Designing a nanobody against ribosomal protein eL14

How can a binder grip a surface where exposed hydrophobic side chains lie among arginines and lysines? It must cover the greasy groups without leaving buried charges unpaired. That is the problem posed by this site of strands and loops on large ribosomal subunit protein eL14 from Trypanosoma brucei brucei.

Target sequence: MVKANYIRAGRLVRILRGPRQNRVGVIVDIVDANRVLVENPCEQKMWRHVQNLKNVEPLKFCVSISRNCSTKALKEALESKKVLEKYAATKVRRPHRAKKAFAESTDFERYQLRVAKRSRAYWARKIFDENDKKNPVSWHKVALKKLLKNAKKVDSTPAAKKRVEKARAARKARLAAGKSKTKVAASKK

Starting nanobody: EVQLLESGGGEVQPGGSLRLSCAASGFTFSGYNMSWYRQAPGKQREWVSTILPDGYAIYAESVKGRFTISRDNAKNTLYLQMSSLRAEDTAVYYCAREAYYDDYYDDEDDLGVWGQGTLVTVKP

Computed backbone of the complex, before any changes:
């Protein structure tokens, strides 16, 4: 069962597009099947306004409010439960915080990050190559199994079959080229 | 240039009535959600009502049954008919055009356009 963050009064949402992009608000009321009333009294310029449901992403957090509650009541509910702070600490919010921290970083910090990323990629590749030598088809078997499962889901049209055959051939050629690279790297001590 | 000009504010006794008007220019009025907000001295700005382009209206609980929002798309004018006024309705009332977000109408610089406001005072 997919985890459903139902649209309801009190649901935290993230705005997807427009001048309020990536801001968080609370659904105060449901206007109709396609529109909701959103507010965040804890942020500037997040006055109560109508948003289309296509423009909001419901989050897992809720506050306890009555429908169409006052701005004061909403602010008190948000502050008492500290829901905005809880959202800011979540794994889902971490990439946004990482992007902000990167934008605020110095040139030296960005250099250090590049070096660390390069080192991590090098060691990941090295470990992967060693595992490939010990058990060369194990992770490929998992990837191939997933591809075959997805092909069953799509359909059996001639166009779909043709695309799968092209992808299989391209993968086989790439693995052969990677095998040659691994051989060259292993001979270079 | 987008402009919103409020009028119709004034002093009134408790239980009295006022009709606020907002003349809009510089944009396609009929395509936007239009709202009224109010701000009492020393208090946070509070949403009052919104009217959708098709005439569907929604209201804050504190004003339901007493206030009526309407629009005249031919005259590019937004109205707020206020009745049974109370002391707590004393505020500066602002006409606002809601920010539009649709892919065809997304204006990233427009976080909402406001008039200067019109003062409504309900004498105790």
């Amino acid at each position: 069962m997919v985890k459903a963050n139902y649209i309801r009064a009190g649901r935290l949402v993230r705005i997807l597009r427009g001048p309020r992009q990536n801001r968080v608000g609370v659904i105060v009321d449901i206007v109709d099947a396609n529109r909701v009333l959103v507010e965040n009294p804890c942020e500037q310029k997040m006055w109560r306004h109508v948003q289309n449901l296509k423009n909001v992403e419901p989050l897992k957090f809720c506050v306890s409010i009555s429908r169409n509650c006052s701005t004061k009541a909403l602010k008190e509910a948000l502050e008492s439960k500290k829901v905005l702070e809880k959202y800011a600490a979540t794994k889902v919010r971490r990439p946004h915080r990482a992007k902000k921290a990167f934008a605020e970083s110095t040139d030296f910090e960005r250099y250090q990050l590049r070096v660390a990323k390069r080192s991590r990629a090098y060691w990941a590749r090295k470990i992967f190559d060693e595992n490939d030598k010990k058990n060369p088809v194990s992770w490929h078997k998992v990837a191939l199994k997933k591809l075959l499962k997805n092909a069953k889901k799509v359909d059996s049209t001639p166009a779909a079959k043709k695309r799968v055959e092209k992808a299989r051939a391209a993968r086989k050629a790439r693995l052969a080229a990677g095998k040659s690279k691994t051989k060259v790297a292993a001979s270079k001590k | 240039e987008v402009q919103l000009l409020e009028s119709g504010g004034g002093e009134v006794q408790p239980g009295g009535s006022l009709r606020l008007s907002c003349a809009a220019s510089g944009f396609t009025f009929s395509g936007y959600n239009m709202s009224w907000y109010r701000q009492a001295p020393g208090k946070q700005r509070e949403w009052v009502s919104t009217i959708l382009p098709d005439g569907y209206a929604i209201y804050a609980e504190s004003v339901k049954g007493r206030f009526t929002i309407s629009r005249d798309n031919a005259k590019n004018t937004l109205y707020l008919q206020m009745s049974s006024l109370r002391a707590e309705d004393t505020a500066v009332y602002y006409c606002a055009r809601e920010a539009y977000y649709d892919d065809y109408y997304d204006d990233e610089d427009d976080l909402g356009v406001w008039g200067q406001g019109t003062l409504v005072t309900v004498k105790p």

Every structure here is a prediction, and every effect on binding is computed from those structures rather than measured. Numbering runs sequentially along each chain, following no antibody scheme. Each step mutates the template, the best design so far.

Problem: In the binder's CDR3 loop, Glu98 grazes target Arg48 and His49, while Tyr101 rests against target Asn52 and Asn55. What follows from Glu98 to Asp with Tyr101 to Asp?

Solution: Predicted binding is greatly reduced, and no reliable pose emerges. Losing the aromatic ring may matter, but the two effects cannot be separated.

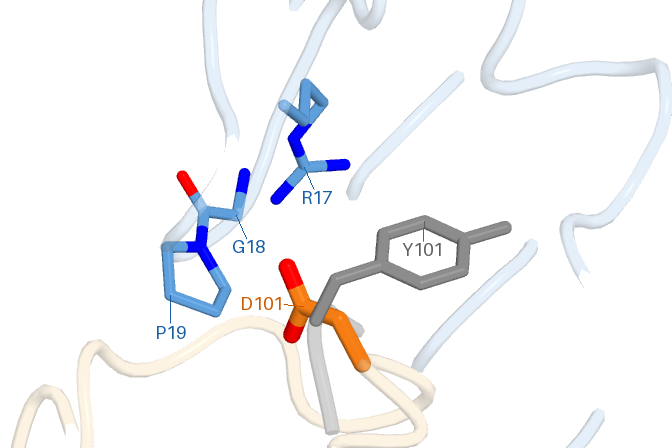
Tyr101 to Asp near target Arg17, Gly18 and Pro19, with the old side chain gray, the new one orange and target residues blue. Throughout, dashed lines are the polar contacts of just the one model drawn; the description keeps to bonds found in a majority of the models.

Problem: What if Glu98 to Asp comes instead with Gly112 to Ala, at a CDR3 position lacking steady target contact?

Solution: Computed binding goes down sharply, leaving the pose uncertain. Contacts do not explain this, though glycine may permit a backbone shape that alanine resists.

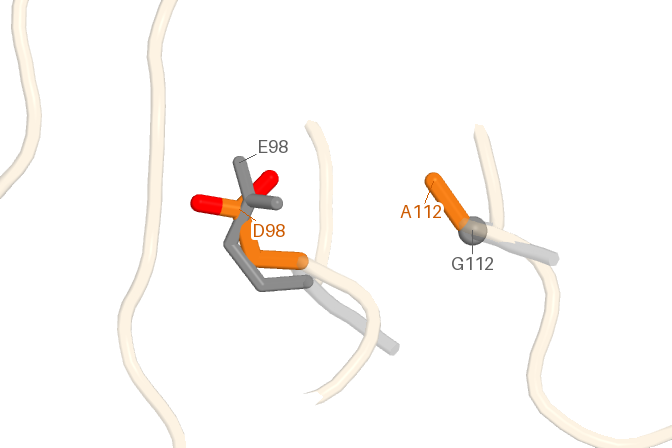
Glu98 to Asp and Gly112 to Ala.

Problem: In CDR3, Glu108 has no steady partner, and Leu111 lies against target Pro19, Arg20 and Lys45. How does Glu108 to Phe with Leu111 to Gly fare?

Solution: The pair is predicted to be strongly deleterious, with no dependable pose. Glycine plausibly removes useful packing and loosens the loop, though phenylalanine may contribute.

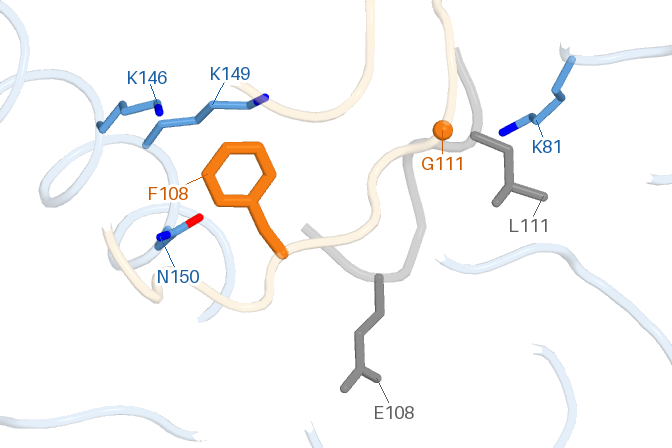
Leu111 to Gly and Glu108 to Phe, with target Lys81, Lys146, Lys149 and Asn150.

Problem: Asn33 in CDR1 just brushes target Val50. What does Asn33 to Asp do?

Solution: The predicted effect is strongly negative, and the binder cannot be placed confidently. A charge beside hydrophobic valine is probably costly to bury.

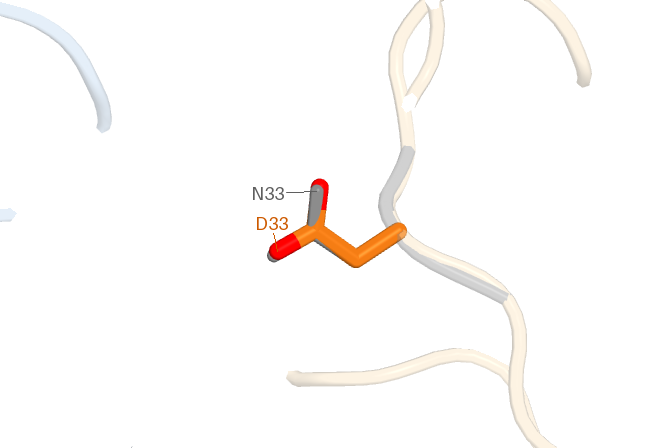
Asn33 to Asp.

Problem: Ile58 in CDR2 contacts target Val31. What happens with Ile58 to Met plus Leu111 to Ile, beside target Pro19, Arg20 and Lys45?

Solution: This is expected to be a much weaker binder, without a trustworthy pose. Both mutations preserve hydrophobicity, so shape seems to matter at one or both positions.

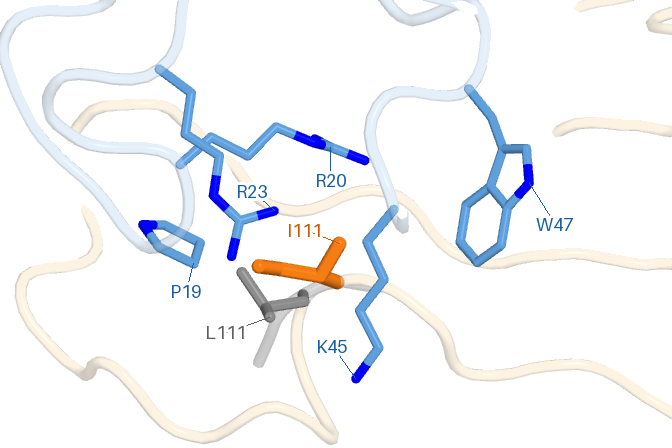
Leu111 to Ile, with target Pro19, Arg20, Arg23, Lys45 and Trp47.

Problem: Tyr56 in CDR2 also leans on target Val31. What about Tyr56 to Asn with Leu111 to Glu?

Solution: Computed binding drops steeply, and the pose is unresolved. Despite the target's nearby positive charges, glutamate may replace leucine's packing poorly, although neither mutation is tested alone.

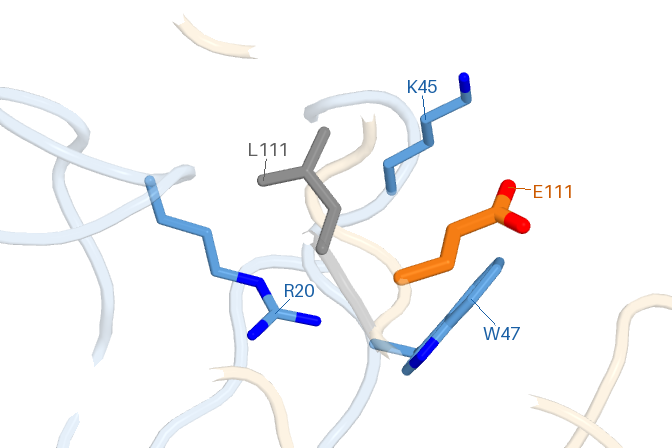
Leu111 to Glu, with target Arg20, Lys45 and Trp47.

Problem: Binder Asn33 borders target Val50, and binder Tyr101 covers target Asn52 and Asn55. What comes of Asn33 to Leu with Tyr101 to Glu?

Solution: Predicted binding is about unchanged, and the starting design remains the template. The pose differs, however: Leu33 meets target Phe61 and Thr90, while Glu101 hydrogen-bonds to Thr90 and, through its backbone, to target Lys60. The result therefore says little about the original site.

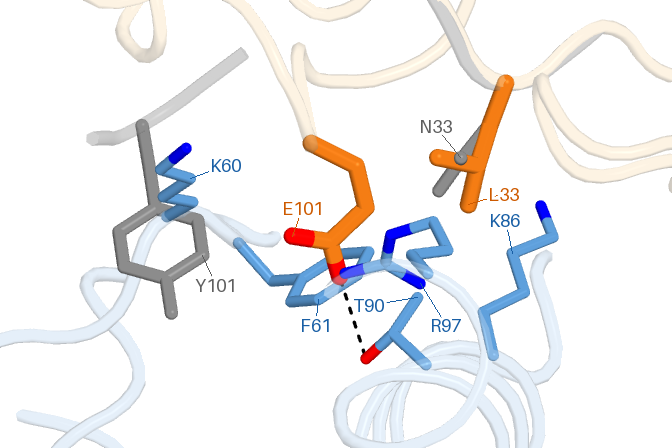
Tyr101 to Glu and Asn33 to Leu, with target residues including Lys60, Phe61 and Thr90.

Problem: What does Tyr56 to Val do alone, replacing the ring that lies on target Val31?

Solution: Predicted binding is greatly improved, and this becomes the template. Val56 only skims target Val31 and Arg35, but binder Asp54 gains a salt bridge to Arg35, and framework Tyr37 a hydrogen bond to target Trp47. The smaller side chain may let its neighbours settle closer.

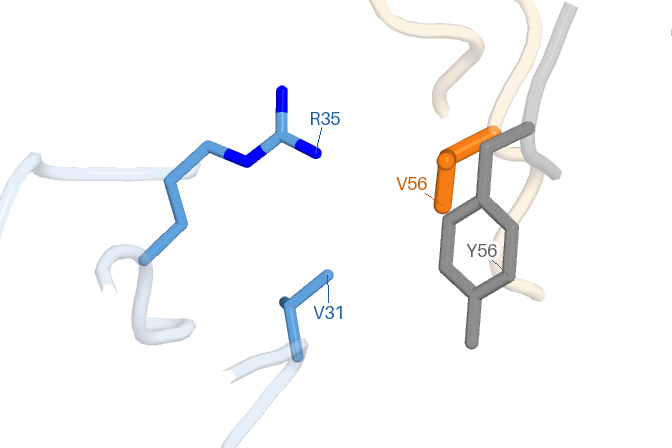
Tyr56 to Val, with target Val31 and Arg35.

Problem: Binder Glu98 now lightly touches target Arg20, Trp47, Arg48 and His49, and CDR3 Tyr105 sits on target Gly18. How does Glu98 to Asp with Tyr105 to Asp compare?

Solution: The predicted effect is negative. Asp98 grazes target His49 and Val50, and Asp105 has no steady contact. Binder Tyr101 trades target Asn52 for Arg17 and Gly18, and the new Tyr37 hydrogen bond disappears. Lost ring packing at position 105 is one possible cause.

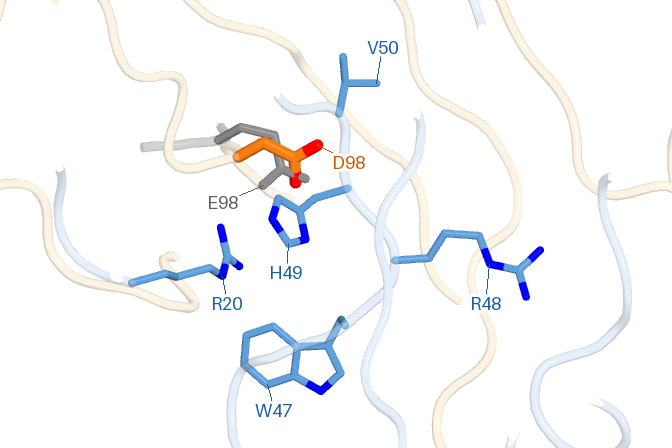
Glu98 to Asp, with target Arg20, Trp47, Arg48, His49 and Val50.

Problem: Starting from those same light contacts, what does Glu98 to Asp do by itself?

Solution: It is predicted to be neutral, and the template stays. Binder Tyr37 again loses its bond to target Trp47, perhaps offset by new CDR3 contacts with target Arg17 and Gly18. This points to Tyr105 to Asp as the previous step's liability.

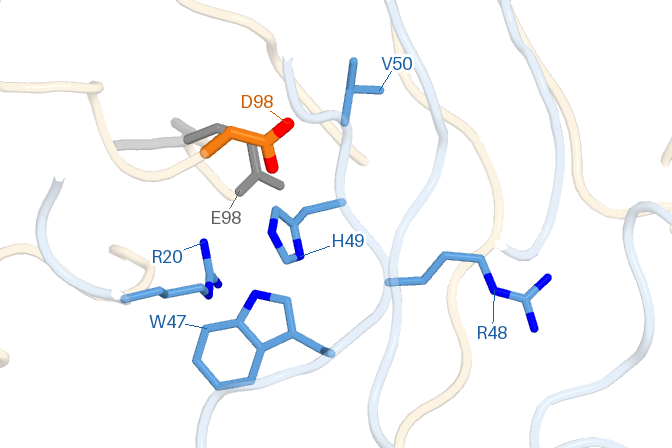
Glu98 to Asp, with target Arg20 and Trp47 through Val50.

Problem: Suppose Glu98 to Asp is joined by Asn33 to Gln, at the edge of target Val50. What then?

Solution: Computed binding goes up, and both mutations enter the template. Gln33 packs against target His49 and Val50 and hydrogen-bonds to the Val50 backbone. Asp98 forms a salt bridge with target Arg20, and binder Tyr100 bonds to target Arg35. Since Asp98 alone is neutral, glutamine's longer, uncharged amide probably makes the difference, possibly in cooperation with it.

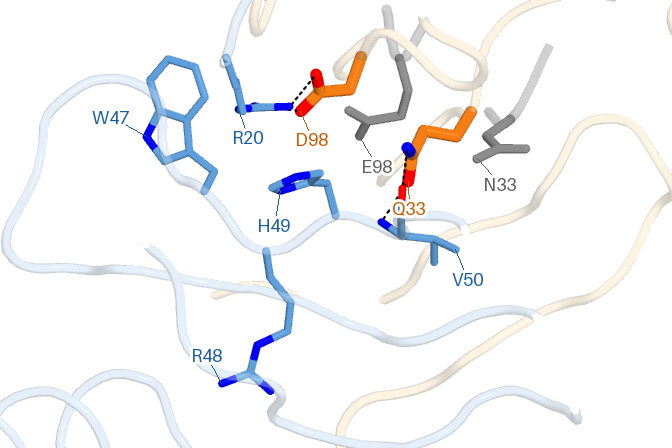
Glu98 to Asp and Asn33 to Gln, with target residues including Arg20, His49 and Val50.

Problem: Binder Val56 skims target Val31 and Arg35, while Glu108 still lacks a partner. What is the effect of Val56 to Ala with Glu108 to Asp?

Solution: Predicted binding is sharply reduced. Ala56 brushes only Arg35, and Asp108 makes no steady contact. Binder Gln33 loses its packing with target His49, and binder Ile58 with target Leu37. Alanine may be too small to support this arrangement.

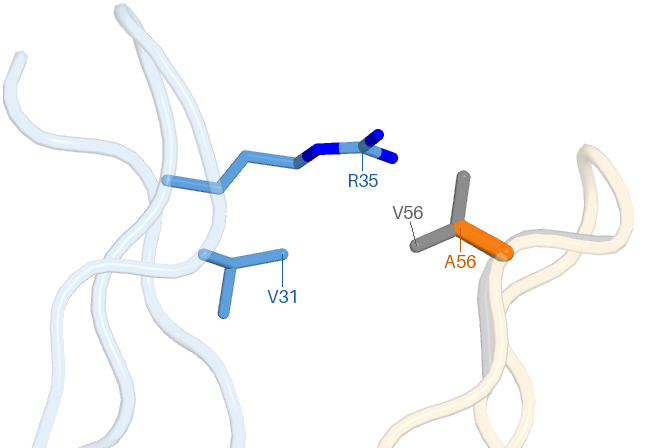
Val56 to Ala, with target Val31 and Arg35.

Problem: And what of Glu108 to Asp alone, at that unpartnered position?

Solution: The mutation is predicted to be neutral and is not kept. Asp108 still has no steady contact, which implicates Ala56 in the preceding loss.

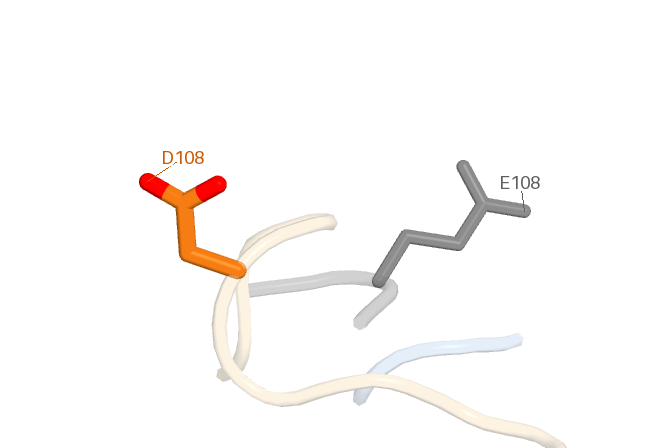
Glu108 to Asp.

Problem: Neither Asp102 nor Glu108 in CDR3 holds on to the target. What do Asp102 to Ser and Glu108 to Trp bring?

Solution: This is expected to be a slightly stronger binder, and it becomes the template. Trp108 lies over target Gly18 and Pro19, binder Tyr101 adds target Lys54, and Ser102 stays unengaged. The ring's packing is a plausible cause, but so is removing negative charge from an acidic loop.

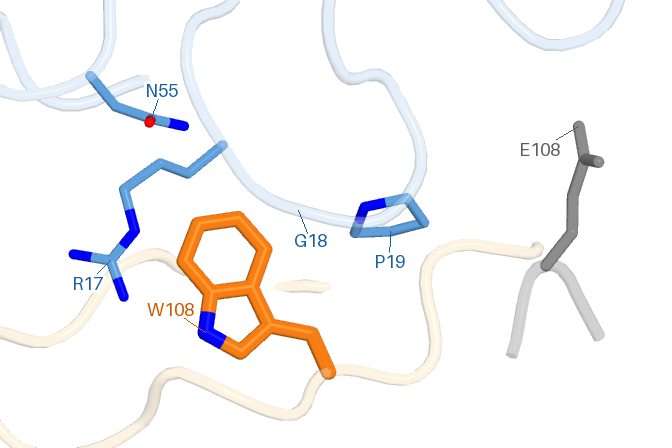
Glu108 to Trp, with target Arg17, Gly18, Pro19 and Asn55.

Problem: Asp109 in CDR3 makes glancing contact with target Pro19. How does Asp109 to Leu fare?

Solution: It is predicted to be strongly deleterious. Leu109 still only grazes Pro19, while binder Gln33 loses its packing against target His49 and Val50. The local contact explains little; aspartate may help shape the loop.

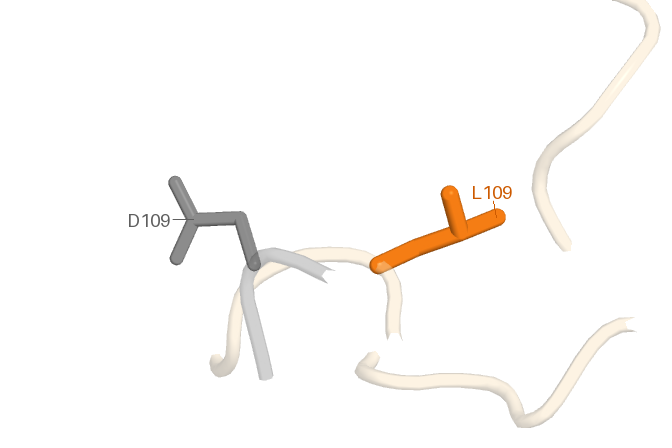
Asp109 to Leu.

Problem: Binder Gln33 contacts target His49 and Val50, including the Val50 backbone. What follows from Gln33 to Ser?

Solution: Computed binding falls a long way. Ser33 has no steady contact, the pose shifts, and binder Tyr100 and Tyr101 lose contacts. Serine is probably too short to reach the target strand.

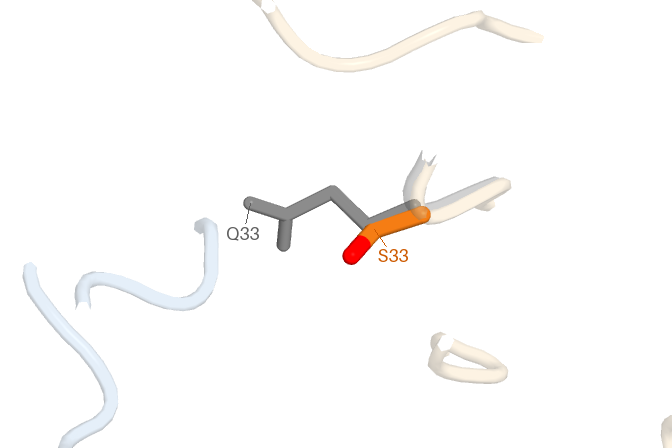
Gln33 to Ser.

The best design overall carries Gln33, Val56, Asp98, Ser102 and Trp108. Its interface is confidently modelled, and it is expected to be a much stronger binder than the start.

Final sequence: EVQLLESGGGEVQPGGSLRLSCAASGFTFSGYQMSWYRQAPGKQREWVSTILPDGVAIYAESVKGRFTISRDNAKNTLYLQMSSLRAEDTAVYYCARDAYYSDYYDDWDDLGVWGQGTLVTVKP

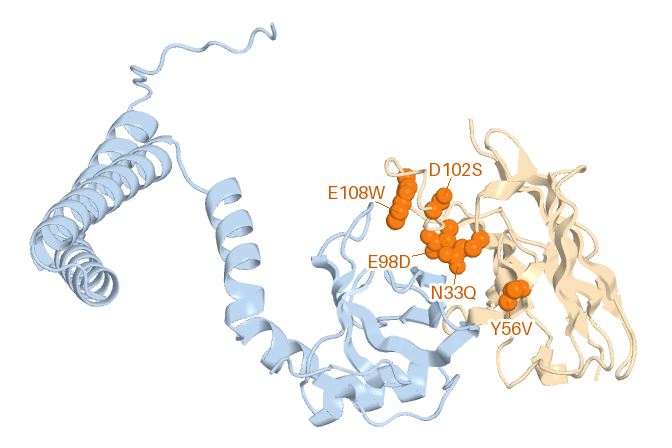
The final complex, with the target pale blue, the binder pale orange and side chains that differ from the start as orange spheres.

On the target's strands, the predictions favor hydrophobic packing with a well-placed amide. Binder Gln33 reaches the backbone of target Val50, while binder Trp47, Leu52 and Ile58 cover target Val31, Leu37 and Val50. At binder position 56, medium-sized valine is preferred to tyrosine and apparently to alanine.

Around this core, the models pair binder Asp54 and Asp98 with target Arg35 and Arg20, respectively. Aromatic rings supply much of the rest: binder Tyr37 and Trp114 on target Trp47, Tyr100 on target Arg35, Tyr101 on target Asn52, Lys54 and Asn55, and Trp108 on target Gly18 and Pro19.

The predictions favor keeping binder Asp109 and, on evidence from paired mutations only, Tyr105, Leu111 and Gly112. They argue against aspartate or serine at position 33, and against adding acidic residues merely because the target is basic.